Researcher: The target is the glycine cleavage system H protein from Saccharomycetales: MFSSIAKSSTILSRSSFRLFLRAQSTNALTKTQLPFAYSPTGPASIKYTTQHEWLATHSDKTTFLGITKYAADALGDATYIELPEIDTEVEAGDSISSVESVKSASEIYFPIKGTVVEVNENLIENPQLINIDPMGSGWIAKIKIDDEKDLVSKDLLELEQYENYLKNHTEE

The starting minibinder is: QKEELSEKEYKKYFNRREKFADRYGPEKALKLAERLLKEGVVPYLAKVYKDFIKKVKKKLKKEKKQ

Modelled complex:
């Protein structure tokens, strides 16, 4: 057995760390959140829409759907969500859910074809999970997509592209 | 500035409330709808909530008599 005694330089600049953290996105899906951890290797695809939905698609074509942190903040405290029925067939661009706060009601869209296979029942009693953990326990529906090739679209953004979209469509 | 729902939109929102009641039970649907109306809803949904509450109350009152 080989024991490697390796010493690495771990000096982190506090000035650089402060600037980096200020720019860090909260719209990212992390490895400990259910929509990532659903499969052993995580999702094969993570996409975003300009309507502020996120899609995490696994190799079995199961796609978790939710809204971004940005969208959840803009909505305000969620008070009610309509969840889709299991086995509903979804066409590209369909509204599959709606969420209400005291200030607004918003439709939640799905950008590609699929079938609803599961919904997050926890949101019925605890809609605030949408605000607290929009990328994790605030997931809305699992949709089995018809064709992974539909994920290759100019209208579906990677995280970096989505963050750039937000910069170009929000005040600084 | 939405002031009122079209007939199609009204039916859509009302049916969503009925589907909730079918799925989770009329008593739970009533309790939730009454709470939300009291706390506040967007103005154009207020009639949907009021009409739904009235309908469910009538249904539950009937069931108690039987």

Modeller: All structures and outcomes here are computed, so each verdict rests on a predicted interface rather than an experiment.

Researcher: What happens to binding with R17->F in the binder's first helix and V42->N in its loop?

Modeller: It is predicted to fall sharply. In the parent sequence, R17 lies against target Y80 and forms a salt bridge with target E100, while V42 rests on target S104. Phenylalanine cannot make that bridge, and asparagine turns a nonpolar contact polar. Either could matter, but the mutant has no reliable placement to inspect.

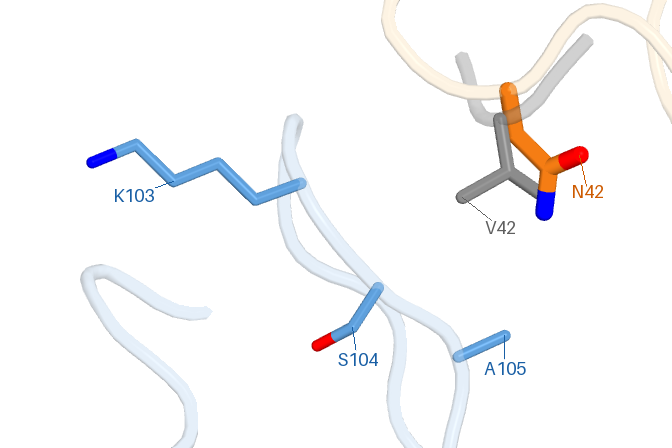
V42->N overlaid on the parent pose near target K103, S104 and A105, with the old side chain gray, the new one orange and target residues blue. Each close-up shows one of several predicted models, with close polar atoms joined by dashes; some don't hold up in repeat predictions, and the text doesn't count them.

Researcher: If we swap in R17->Y and L45->F, does the binder hold on any differently?

Modeller: Yes, it is predicted to lose much of its hold, with no dependable pose. Binder L45, in the third helix, normally leans on target E100, the partner of R17. Changing both neighbours of that glutamate to rings may crowd it, though neither mutation can be blamed individually.

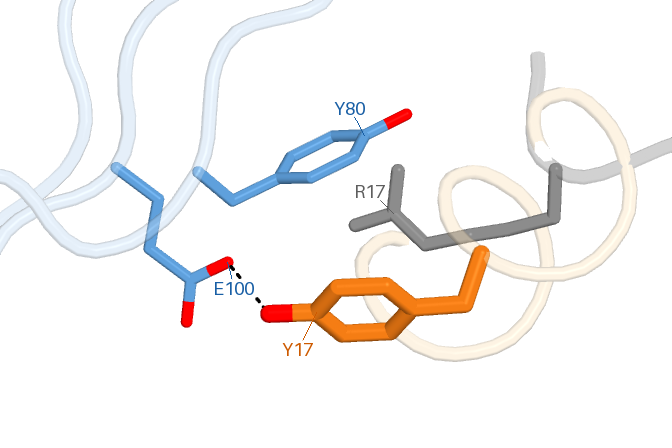
R17->Y beside target Y80 and E100.

Researcher: Would R17->V with Y24->N compromise the hold?

Modeller: Yes, severely, according to the prediction, which leaves the binder's position uncertain. Y24, in the binder's first helix, hydrogen-bonds to target E121 and covers part of it and I124. Both replacements are much shorter and may fail to reach the original partners.

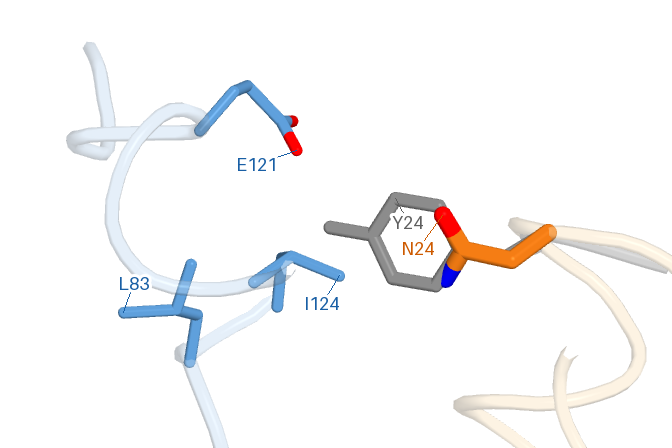
Y24->N overlaid on the parent pose near target L83, E121 and I124.

Researcher: What happens with R16->Y and R17->N, side by side in the first helix?

Modeller: Predicted binding drops steeply, and no convincing complex forms. Binder R16 ordinarily makes salt bridges with target E82 and E107 and a hydrogen bond to S98. Removing both arginines withdraws positive charge from an acidic patch, a plausible cause.

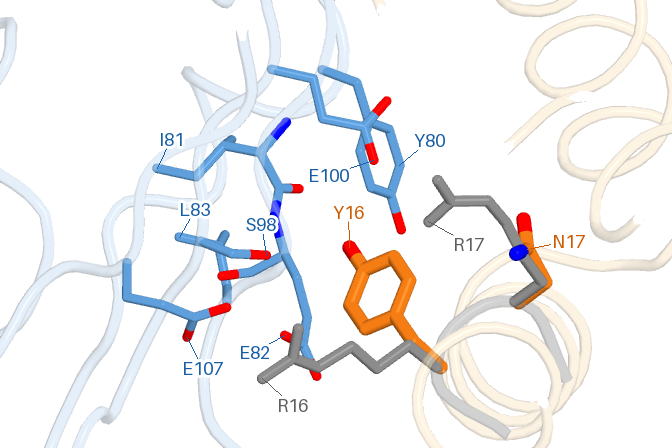
R16->Y and R17->N overlaid on the parent pose near target Y80, E82, S98, E100 and E107.

Researcher: Does swapping in Y13->F in the first helix and A33->F in the second change the hold?

Modeller: Yes, the binder is predicted to hold on far better. A33 had no consistent contact, whereas F33 reaches target Y80. Binder Y13 only grazed target E107, and F13 remains a light contact, now also near E82, S98 and E100. Elsewhere, binder Y44 gains a hydrogen bond to the backbone of target A105, and R17 comes off Y80. Better burial of Y80 is a reasonable explanation, but the mutations share the credit. Both enter the parent sequence.

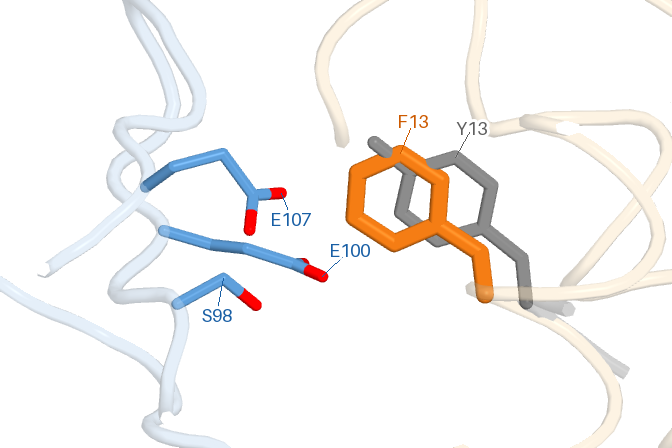
Y13->F beside target S98, E100 and E107.

Researcher: Would K19->D and Y24->E, both in the first helix, compromise the hold?

Modeller: Yes, the predicted loss is large, and the pose becomes unreliable. Binder K19 just brushed target E85, while Y24 hydrogen-bonded to E121. Each mutation puts negative charge near a target glutamate, so repulsion is plausible, on top of losing the ring against target I124.

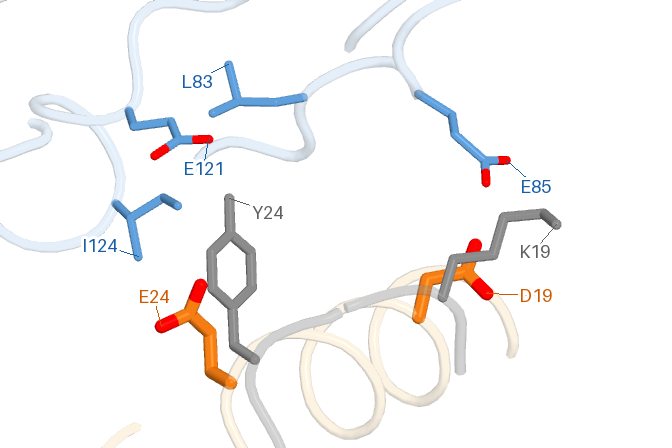
Y24->E and K19->D overlaid near target L83, E85, E121 and I124.

Researcher: What happens to binding with R23->K in the first helix and Y49->P in the third?

Modeller: It likely goes down a long way. K23 keeps the salt bridge to target E121 but loses arginine's hydrogen bond to the backbone of target P84. P49 gives up the tyrosine's hydrogen bond to target E100, and proline may also distort the helix. Keeping the charge is not enough in this combination.

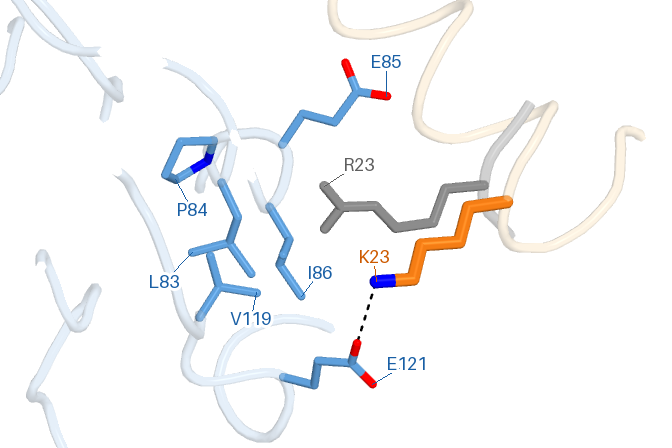
R23->K near target P84, E85 and E121.

Researcher: If we swap in F20->M in the first helix and Y44->F in the third, is the hold different?

Modeller: Yes, it is expected to weaken. Binder F20 sat against target Y80 and I124, which methionine only skims. F44 still touches target A105 but lacks the hydroxyl to bond with its backbone. Binder R16 also trades its hydrogen bond to target S98 for one to the S95 backbone. New packing by binder F13 and Y49 apparently does not compensate, and the parent sequence stays.

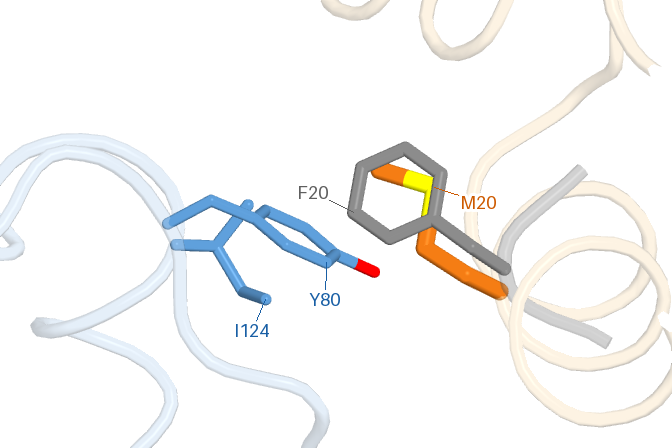
F20->M beside target Y80 and I124.

Researcher: Would L36->M in the second helix and L45->K in the third compromise the hold?

Modeller: Yes, the modelled hold is weaker. M36 meets target Y80 as leucine did. K45 keeps the contact with target E100 and adds salt bridges to E82 and E100 and a hydrogen bond to S98. However, binder R16 loses S98, K12 loses its bridge to target E107, and V42 leaves target K103. The lysine may be competing for partners that were already engaged.

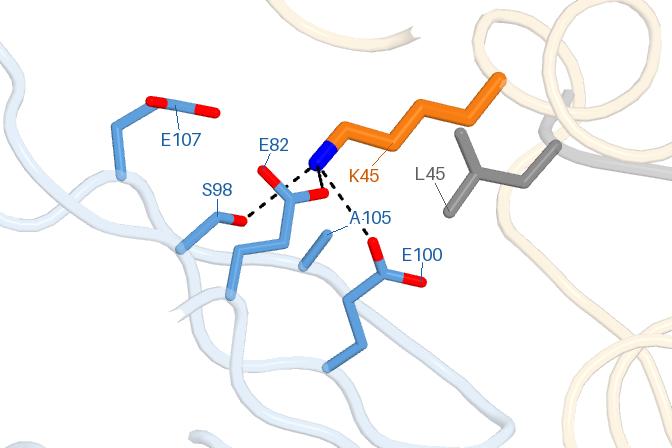
L45->K among target E82, S98, E100 and E107.

Researcher: What happens to binding with R17->Y and V42->A?

Modeller: It is predicted to rise greatly. Y17 gives up arginine's salt bridges to target E82 and E100, but lies against Y80 and E100 and hydrogen-bonds to the latter. A42 drops the contact with target K103, keeps S104 and gains a backbone-to-backbone hydrogen bond with V102, perhaps because a smaller side chain lets the loop approach. Binder F13 also settles against target A105.

R17->Y fared poorly alongside L45->F in the starting sequence, so its surroundings or companion mutation evidently matter. Both of the present mutations join the parent sequence.

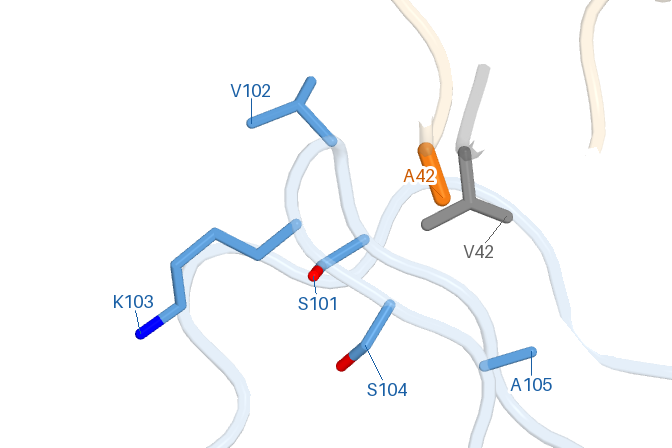
V42->A beside target V102, K103 and S104.

Researcher: If we swap in R16->K and Y24->L, does the binder hold on differently?

Modeller: Yes, far more weakly in the prediction, with no trustworthy placement. Lysine retains the charge but lacks the broad guanidinium group that spanned target E82 and E107. Leucine could suit target I124 but cannot hydrogen-bond to E121. Either loss could contribute.

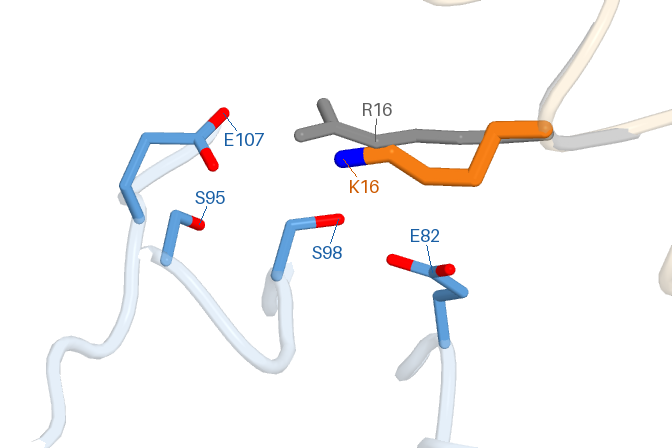
R16->K overlaid on the parent pose near target E82, S95, S98 and E107.

Researcher: Would E3->L near the binder's N-terminus and L60->V in the third helix compromise the hold?

Modeller: Unlikely; the predicted hold stays about the same. Neither position makes lasting contact with the target before or after, which probably explains the tolerance. The parent sequence is kept.

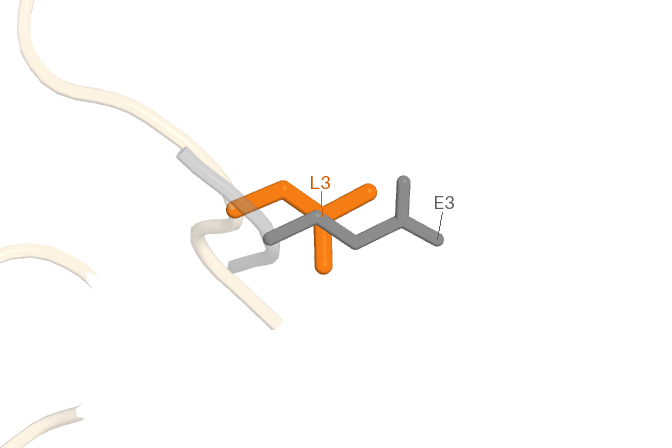
E3->L, with no target residue close enough to draw.

Researcher: What happens with Y17->F and, in the loop, V41->L?

Modeller: Binding is expected to fall heavily, and the pose is no longer dependable. F17 lacks the hydroxyl that bonded to target E100. Binder V41 made only glancing contact with target V102, but a longer side chain might disturb the neighbouring backbone bond from A42. This mutant cannot separate those explanations.

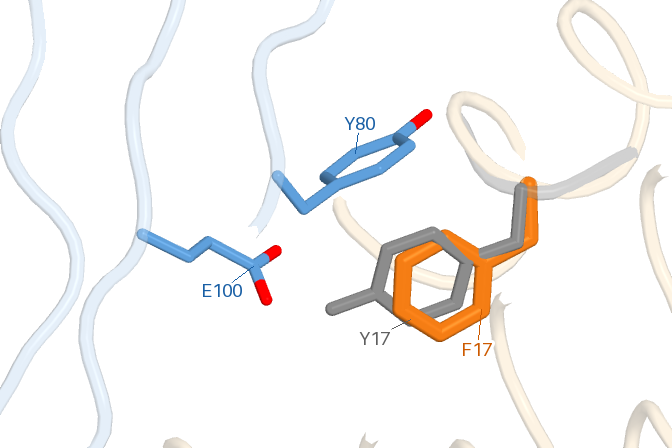
Y17->F overlaid on the parent pose beside target Y80 and E100.

Researcher: Does swapping in F20->Y, with K28->F in the second helix, change the hold?

Modeller: Yes, the predicted hold is much weaker. Y20 keeps target Y80 but loses I124. F28 now touches I124, at the cost of lysine's salt bridge to target E125. Binder L32 and L36 both come away from Y80, suggesting that the added bulk shifts the second helix.

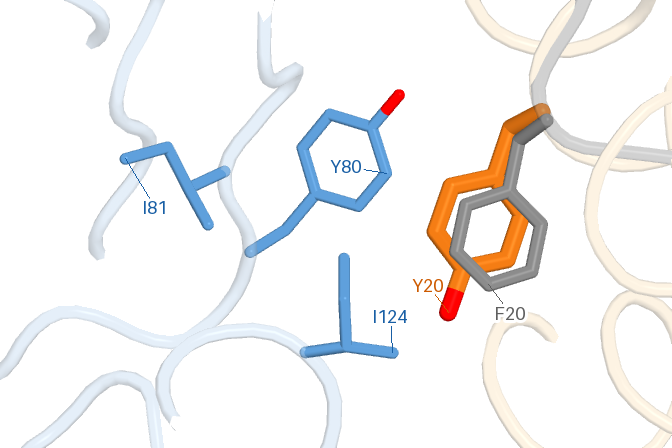
F20->Y near target Y80, I81 and I124.

Researcher: Would F33->L and V41->I compromise the hold?

Modeller: Yes, badly, by the prediction, and the binder has no settled position. Leucine offers target Y80 less surface than F33 did, while isoleucine enlarges the binder residue beside target V102. Both mutants that enlarge position 41 do poorly, but each carries another mutation, so crowding remains a guess.

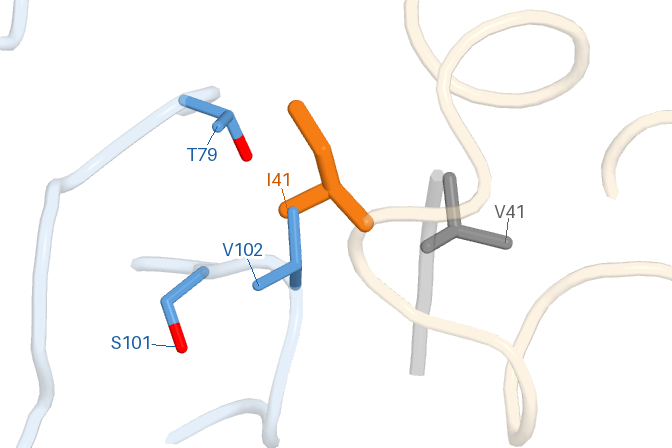
V41->I overlaid on the parent pose near target T79, S101 and V102.

Researcher: What happens to binding with Y24->F and L36->F?

Modeller: It likely goes down substantially. F24 stays against target I124 but cannot hydrogen-bond to E121, and binder R23 loses its bridge to E121 too. F36 keeps target T79 and Y80 and adds P127. Packing also appears at target E85 and E125, yet binder L32 leaves Y80 and A42 loses its backbone bond to V102. The new packing seems a poor exchange for those interactions.

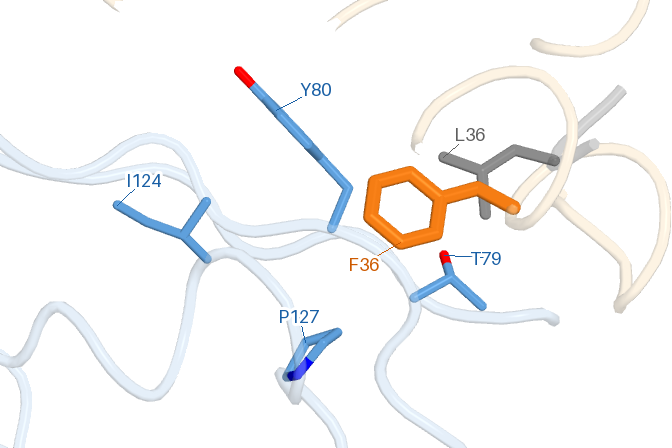
L36->F near target T79, Y80, I124 and P127.

Researcher: If we swap in Y24->E and Y44->M, does the binder hold on any differently?

Modeller: Yes, it is predicted to hold far less well, with no credible pose. E24 would put an acid beside target E121, and M44 cannot reproduce tyrosine's hydrogen bond to the backbone of target A105. Repulsion and lost bonds may both contribute.

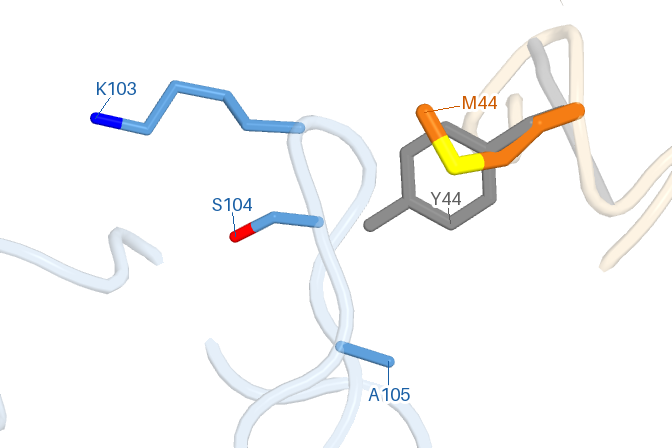
Y44->M overlaid on the parent pose near target K103, S104 and A105.

Researcher: Which design is best overall?

Modeller: The one carrying Y13->F, R17->Y, A33->F and V42->A. It has a confidently modelled interface and is predicted to bind far better than the start: QKEELSEKEYKKFFNRYEKFADRYGPEKALKLFERLLKEGVAPYLAKVYKDFIKKVKKKLKKEKKQ

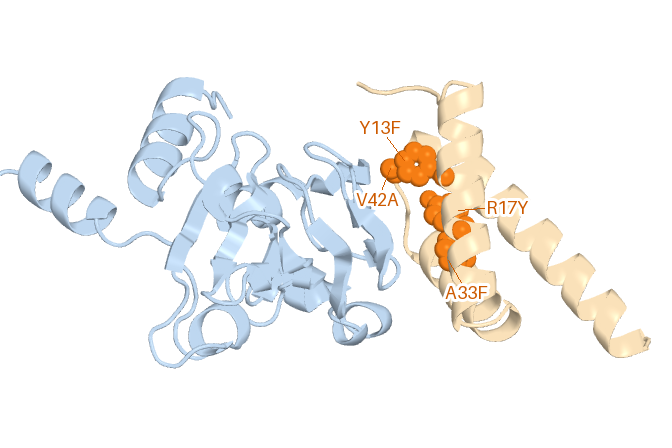
The final complex, with the target pale blue, the binder pale orange and side chains that differ from the start as orange spheres.

Researcher: What does this target want from a binder?

Modeller: The predictions favor a nonpolar cluster around target Y80, made by binder Y17, F20, L32, F33 and L36, with F20 and Y24 covering target I124. Around it, they favor basic side chains facing glutamates: binder K12 and R16 at target E107, R16 also at E82, R23 at E121 and K28 at E125.

They also favor tyrosines that donate hydrogen bonds: binder Y17 and Y49 to target E100, Y24 to E121, and Y44 to the A105 backbone. Leucine at binder 45 and phenylalanine at 13 supply packing nearby, and a small residue at 42 accompanies backbone pairing with target V102.

Because mutations came in pairs, individual preferences are inferences. Still, the predictions argue against acids facing the target's glutamates, removing those tyrosine hydroxyls, shortening the interface arginines to lysine, proline in the third helix, and extra bulk or charge that displaces existing contacts.